# Mutations in a helical minibinder against ribosome-binding factor A

The starting design was a 63-residue minibinder that laid two helices across the strands, a loop and a helix of ribosome-binding factor A from Alphaproteobacteria. All structures and binding effects described here came from computation, not experiment.

Target sequence: MGKTAGKMPSQRQLRVAEEIRHALVNIFQRGELRDPQLANISVTVSEVRVSPDLKKAIAFVTPFGGGEAEPLITAMGRATPFIRHRLGQELTLKFVPTISFQADHSFDYAERISEVLRSAVSGSKR

Starting binder sequence: SEEREELIEALRILRNRLQRYSQAYFTVVFYSDDEEKRAKYSKKLKRVNRKIRDVERLIEILQ

Backbone model:
């Protein structure tokens, strides 16, 4: 029964994750990224997750207002070394985690949940 | 069970992500001078808030 205790993020993981998310938002808002595919795109950072050892971080992102996430993820992959360097300047952490970016599929998942709930409530026949 | 708790936690993460979008859309609706932009994002805001409520309902069902 102790297995689930290791799956919950610690308070330190949550604090570091929010510091990273806030720093990423600042970096994107200042327009410091020179990549043409990133220069004119507003980016929403919906969540950051940090590994238990605080060495790895995953940021979940999407273009603000909608649009294709794949080109954004590809461009951010190219910009990762610059972003990590800037994180080192924005954060007070001794070790800046390696960072990766993933598309945020939250709206697709939420639509599936809404569909399931509508079907269950209506009592639809199959 | 351990599987049910994992599902509930995944739904909480989803709810939190949707709340970020809701906050961003609300900011556009509140501060924009452009009537077309306010109307566009007001629709997006209503839709995401409905999705948040649906996720919260599923969490309650599973608890």
């Amino acid at each position: 029964m102790g297995k689930t205790a290791g799956k919950m993020p610690s308070q330190r993981q949550l604090r570091v994750a929010e510091e990273i998310r806030h720093a990423l938002v600042n970096i994107f808002q200042r327009g410091e990224l020179r990549d043409p595919q990133l220069a004119n795109i507003s980016v929403t950072v919906s969540e950051v997750r940090v590994s238990p050892d605080l060495k790895k971080a995953i940021a979940f992102v999407t273009p603000f207002g909608g649009g294709e996430a794949e080109p954004l993820i590809t461009a951010m992959g190219r910009a990762t070394p610059f972003i990590r360097h800037r994180l080192g300047q924005e954060l007070t952490l001794k070790f800046v985690p390696t960072i990766s970016f993933q598309a945020d599929h939250s709206f697709d998942y939420a639509e599936r949940i809404s569909e399931v709930l509508r079907s269950a409530v209506s009592g639809s026949k199959r | 069970s351990e599987e049910r708790e994992e599902l509930i936690e995944a739904l909480r993460i989803l709810r939190n992500r949707l709340q970020r979008y809701s906050q961003a859309y609300f900011t556009v609706v509140f501060y924009s001078d452009d009537e077309e932009k306010r109307a566009k994002y007001s629709k997006k805001l209503k839709r995401v808030n409905r999705k948040i409520r649906d996720v919260e309902r599923l969490i309650e069902i599973l608890q």

On the binder's first helix, Arg17 paired with target Glu47 and Asp104, while Leu14, Leu18 and Tyr21 lay against the target's surface around Ser106 and Phe107. The second helix ran from the target's Phe64 loop, past Phe107, to Leu117.

## Valine in place of Arg17

Binder Arg17 formed salt bridges with target Glu47 and Asp104 and touched Ser46 and Phe60. The valine variant was predicted to bind far worse than the starting design. It had no reliable pose, plausibly because a short, uncharged side chain could not bridge the two carboxylates.

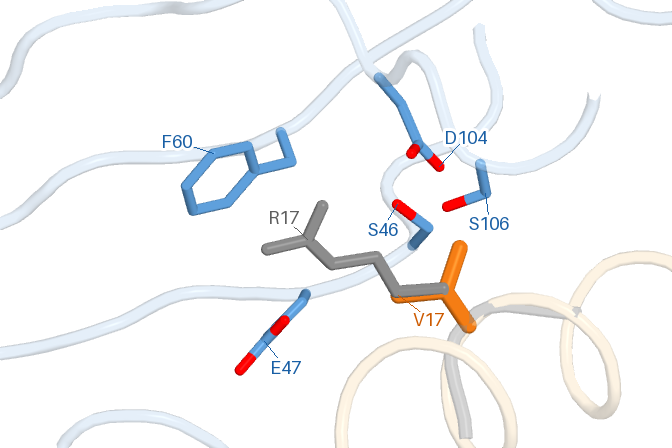
Valine (orange) in place of Arg17 (gray), with the variant laid onto the earlier pose near target Glu47 and Asp104 (blue). Only one of the repeated predictions is pictured each time, with dashes for its possible hydrogen bonds; the discussion ignores those that don't recur across predictions.

## Lysine in place of Arg15

Arg15, on the binder's first helix, had no steady target contact. With lysine there, predicted binding became neither stronger nor weaker. Lysine found no partner either, so the mutation probably just exchanged positive charges outside the interface.

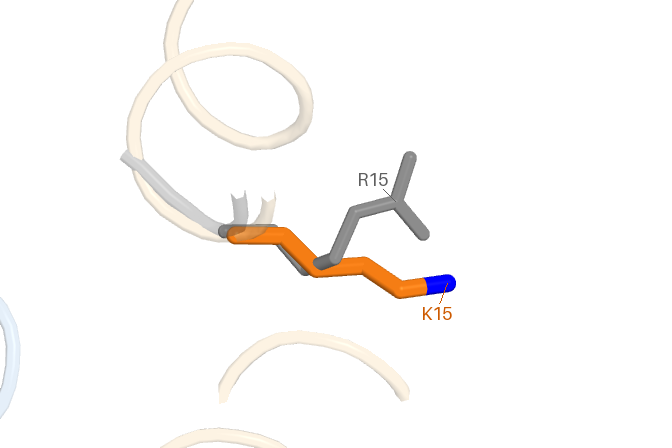
Lysine in place of Arg15, with no target residue close enough to draw.

## Arginine in place of Ile13

Binder Ile13 only grazed target Glu47 and Arg49. The computed effect of arginine was highly favorable, and this variant became the best design so far. Arg13 lay near the like-charged target Arg49, which did not explain the gain. New hydrogen bonds elsewhere may have contributed, from binder Arg17 to target Ser106 and from binder Lys44 to the target's Gly65 backbone.

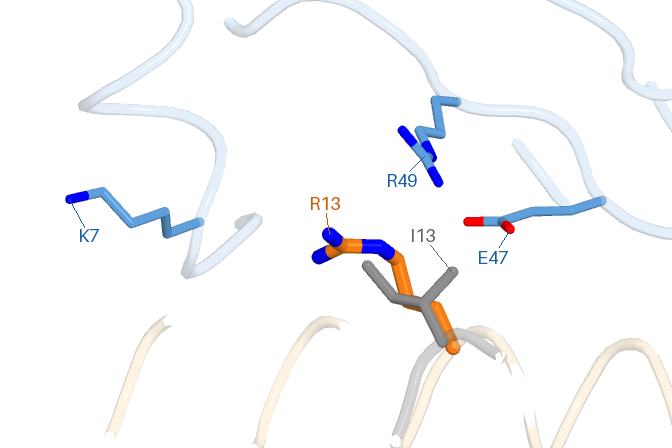
Arginine in place of Ile13, near target Lys7, Glu47 and Arg49.

## Tyrosine in place of Arg47

Arg47, on the binder's second helix, made no lasting contact. Given tyrosine there, the binder was expected to bind more strongly, and the mutation was kept. Tyr47 rested against target Phe107 and hydrogen-bonded to Glu111, suggesting that a ring tipped with a hydroxyl suited these aromatic and acidic neighbors.

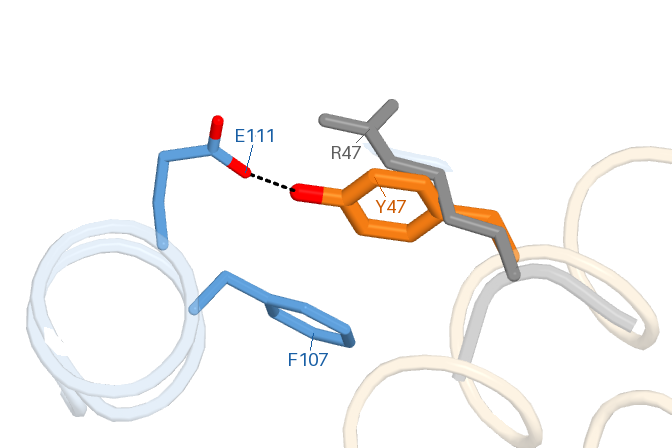
Tyrosine in place of Arg47, beside target Phe107 and Glu111.

## Leucine in place of Tyr21

Binder Tyr21 touched target Thr44, Ser46, Thr62 and Phe107 and hydrogen-bonded to Asp104. With leucine, modelled binding was greatly reduced relative to the best design so far. Leu21 reached only target Thr44 and Phe107. Losing a ring able to hydrogen-bond to Asp104 was the likely cost.

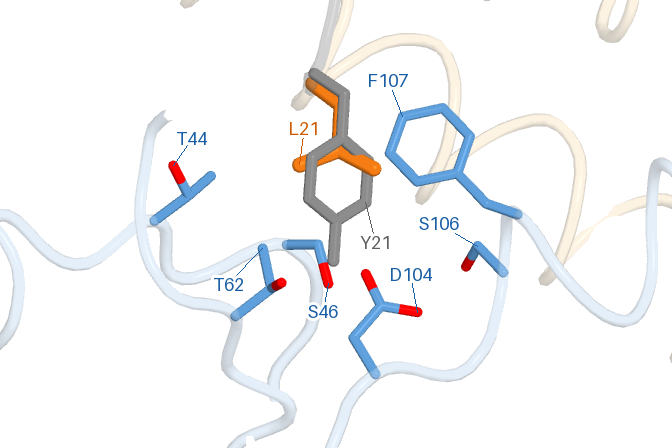
Leucine in place of Tyr21, among target Thr44, Asp104 and Phe107.

## Leucine in place of Val55

Val55, on the binder's second helix, brushed target Ile113. The leucine variant was predicted to bind worse. Leu55 made no firmer contact, and binder Leu11 lost its packing against Ile113, so the extra bulk may have disturbed its neighbors.

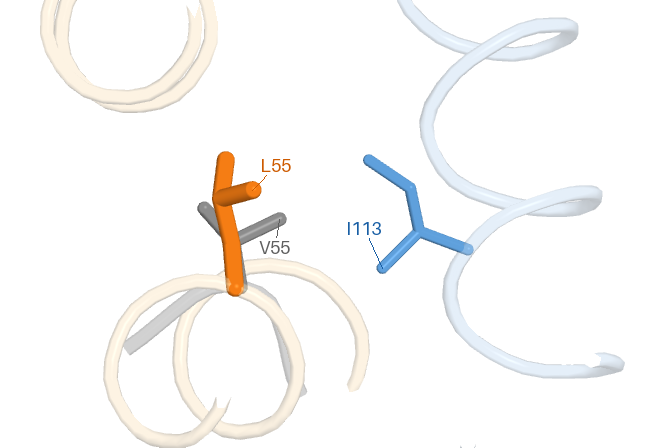
Leucine in place of Val55, near target Ile113.

## Lysines in place of Arg17 and Arg20, and leucine in place of Ile61

Binder Arg17 bonded to target Glu47, Asp104 and Ser106, binder Arg20 paired with target Glu18, and binder Ile61 skimmed target Leu117. Together, the two lysines and the leucine made predicted binding much weaker. Lys17 kept both salt bridges but lost the Ser106 hydrogen bond, Lys20 lost the Glu18 pairing, and Leu61 remained marginal. Arginine's reach and branched head probably mattered, although no mutation was isolated.

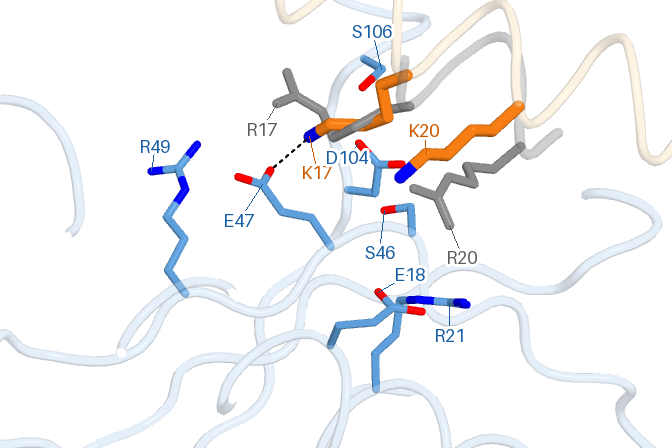
Lysines in place of Arg17 and Arg20, near target Glu18, Glu47, Asp104 and Ser106.

## Valine in place of Arg13, lysine in place of Tyr21 and glutamine in place of Lys44

Binder Arg13 lay near target Arg49, binder Tyr21 bonded to target Asp104, and binder Lys44 to the target's Gly65 backbone. The computed effect of replacing all three was highly unfavorable. Val13 had no steady contact and Gln44 lost the backbone bond, while Lys21 gained a salt bridge to target Asp104 and hydrogen bonds to Thr62 and Ser106. These polar contacts apparently could not offset the losses, which could not be assigned to one mutation.

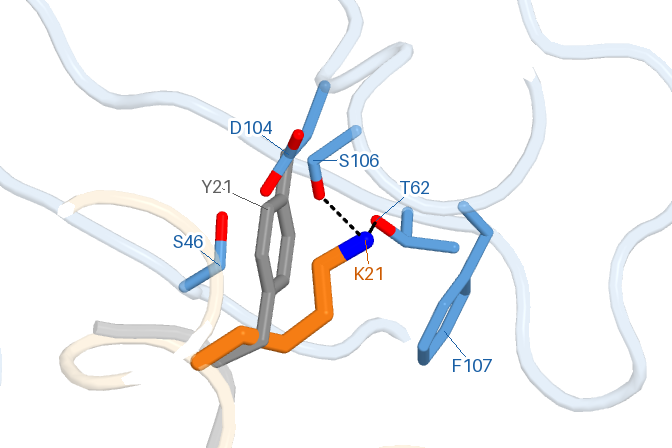
Lysine in place of Tyr21, with the old binder laid onto the new pose near target Thr62, Asp104 and Ser106.

## Phenylalanine in place of Leu18

Binder Leu18 nestled against target Ser106, Phe107 and Ala110. With phenylalanine, the binder was expected to bind far less strongly. Phe18 touched the same residues, so its contacts did not explain the drop; the rigid ring may have fitted the space poorly.

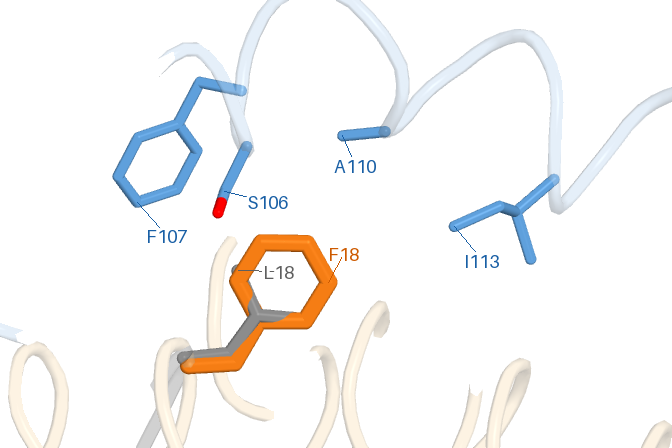
Phenylalanine in place of Leu18, beside target Ser106, Phe107 and Ala110.

## Arginine in place of Leu14

Binder Leu14 lay against target Ser106 and Tyr109. With arginine, modelled binding fell far below that of the best design so far. No dependable pose emerged, perhaps because a long, charged side chain was costly to bury against this helix.

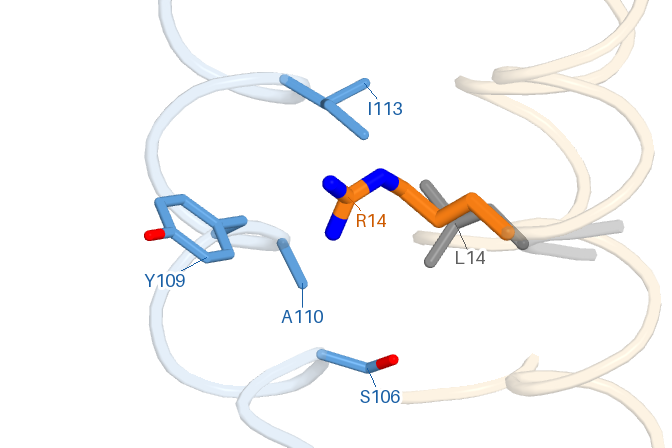
Arginine in place of Leu14, near target Ser106, Tyr109 and Ile113.

## Glycine in place of Glu6

Glu6, early in the binder's first helix, touched target Lys7. The glycine variant was predicted to bind about equally well and was not kept. Glycine made no steady contact, suggesting that this peripheral interaction contributed little.

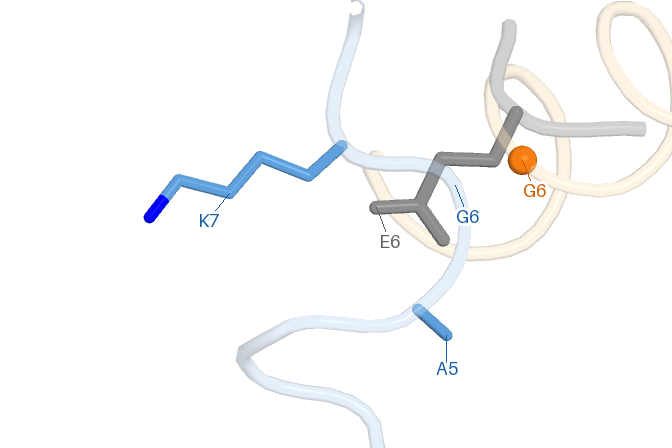
Glycine in place of Glu6, near target Ala5, Gly6 and Lys7.

## Glutamine in place of Leu14

Glutamine replaced the binder leucine that rested on target Ser106 and Tyr109. Predicted binding became weaker. Gln14 kept both contacts, reached target Ile113 and hydrogen-bonded to the Ser106 backbone, but binder Leu18 and Asp54 each lost some packing. As with arginine, a polar group seemed less suitable here than leucine.

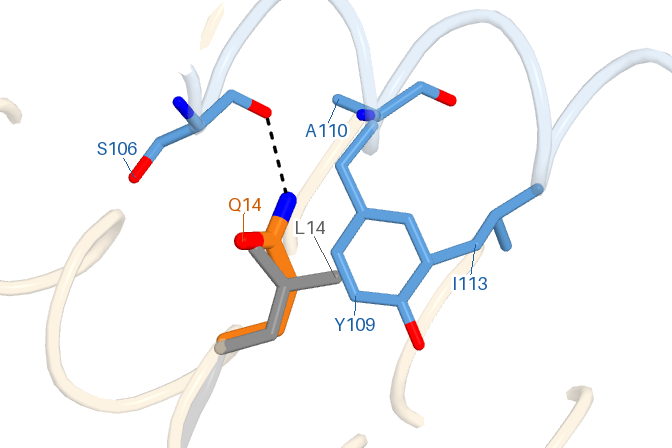
Glutamine in place of Leu14, beside target Ser106, Tyr109 and Ile113.

## Histidine in place of Tyr21

Binder Tyr21 spanned the target's strands and Phe107 while bonding to Asp104. The computed effect of histidine was favorable, and it was carried forward. His21 retained target Thr44, Phe107 and the Asp104 hydrogen bond but gave up Ser46 and Thr62. Leucine had kept the same packing partners without that bond, suggesting that a hydrogen-bonding ring mattered more than breadth of contact. Why histidine surpassed tyrosine was less clear.

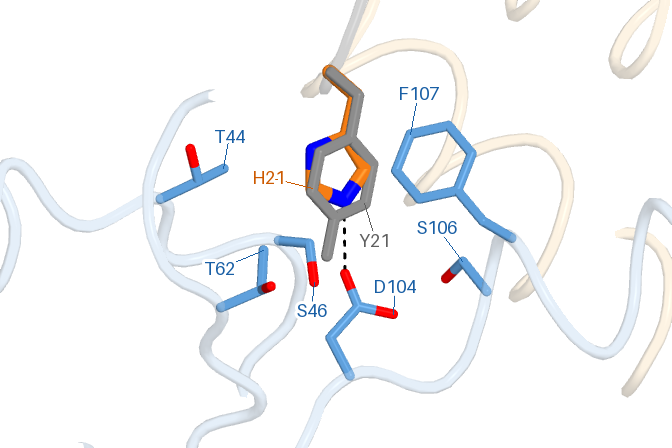
Histidine in place of Tyr21, among target Thr44, Asp104 and Phe107.

## Phenylalanine in place of Glu9, glutamate in place of Ala24 and leucine in place of Lys51

Binder Glu9 had no steady contact, and Ala24 touched target Phe64. Binder Lys51 rested on target Ala110 and bonded to Glu111 and Ser114, close to the like-charged Arg118. With all three mutations, the binder was expected to bind more strongly, and it became the best design so far.

Phe9 lay against target Met8 and Pro9, Glu24 added a hydrogen bond to target Thr44, and Leu51 packed against target Phe107, Ala110 and Glu111. Added nonpolar contact and the new bond may both have helped, but the contributions could not be separated.

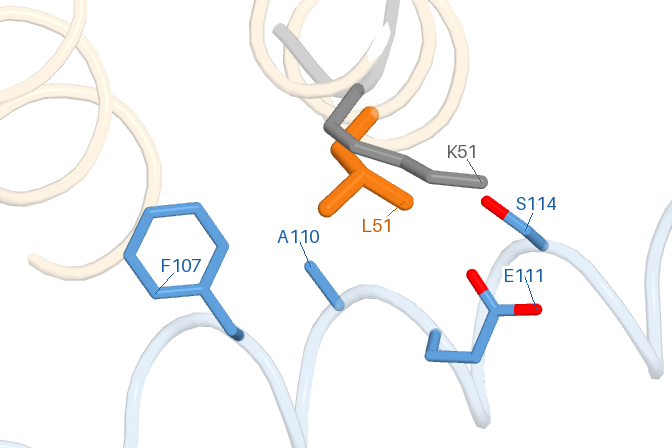
Leucine in place of Lys51, near target Phe107, Ala110, Glu111 and Ser114.

## Lysine in place of Ile61

Ile61, near the binder's end, scarcely reached target Leu117. With lysine, modelled binding was comparable to that of the best design so far, and isoleucine stayed. Lys61 packed more fully against Leu117, apparently to little effect at this edge of the interface.

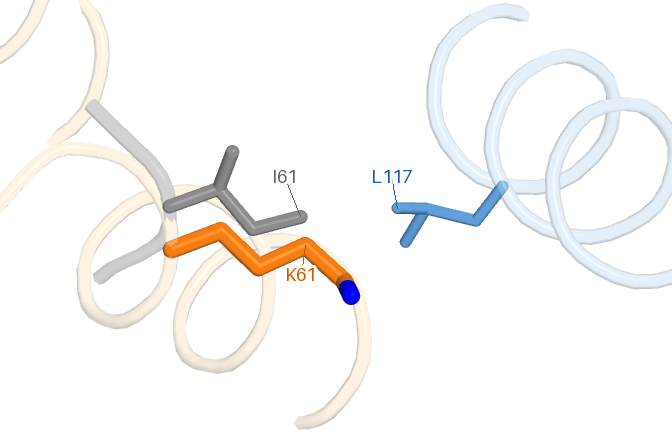
Lysine in place of Ile61, beside target Leu117.

## Asparagine in place of Leu18

Binder Leu18 still sat against target Ser106, Phe107 and Ala110. The asparagine variant was predicted to bind far worse. Asn18 traded that packing for a hydrogen bond to the Ser106 backbone, and binder His21 and Tyr25 lost contact with target Phe107. Together with the phenylalanine result, this suggested a need for both leucine's shape and its nonpolar character.

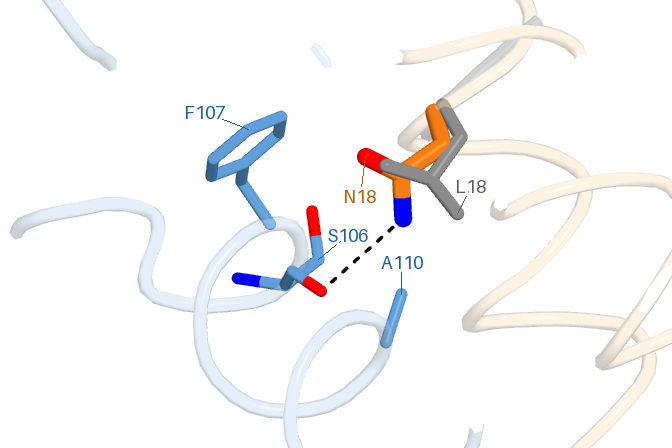
Asparagine in place of Leu18, beside target Ser106, Phe107 and Ala110.

## The final design and what the predictions favored

The best design overall carried Phe9, Arg13, His21, Glu24, Tyr47 and Leu51. It was predicted to bind far better than the starting design, with a confidently modelled interface.

Final binder sequence: SEEREELIFALRRLRNRLQRHSQEYFTVVFYSDDEEKRAKYSKKLKYVNRLIRDVERLIEILQ

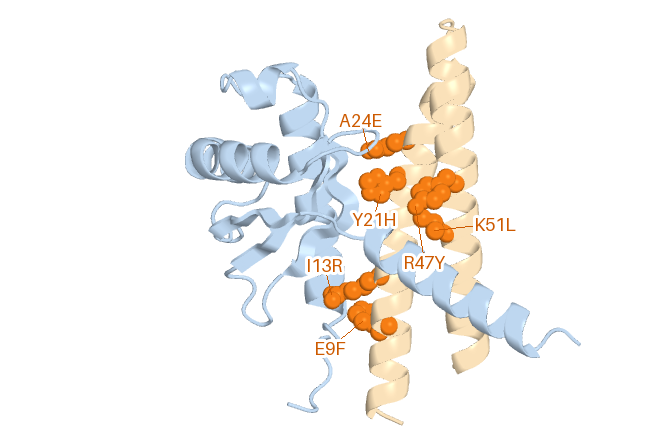
The final complex, with the target pale blue, the binder pale orange and the side chains that differ from the start as orange spheres.

The predictions favored a nonpolar core against the target helix at Ser106 to Ala110, with leucines at binder positions 14 and 18. Beside it, they favored arginine at binder position 17 to bridge target Glu47 and Asp104, and a hydrogen-bonding ring, preferably histidine, at 21. Arginine was also preferred at 13, where it paired with target Glu47 in the final model, and tyrosine at 47, facing target Phe107 and Glu111. Support for binder Phe9, Glu24 and Leu51, and for retaining Arg20 and Lys44, came only from combined mutations.

The predictions disfavored polar side chains at binder positions 14 and 18, extra bulk at 18 or 55, a short nonpolar residue at 17 and a purely aliphatic one at 21. New hydrogen bonds did not compensate for replacing the core leucines, whereas peripheral positions 6, 15 and 61 tolerated the single mutations tried.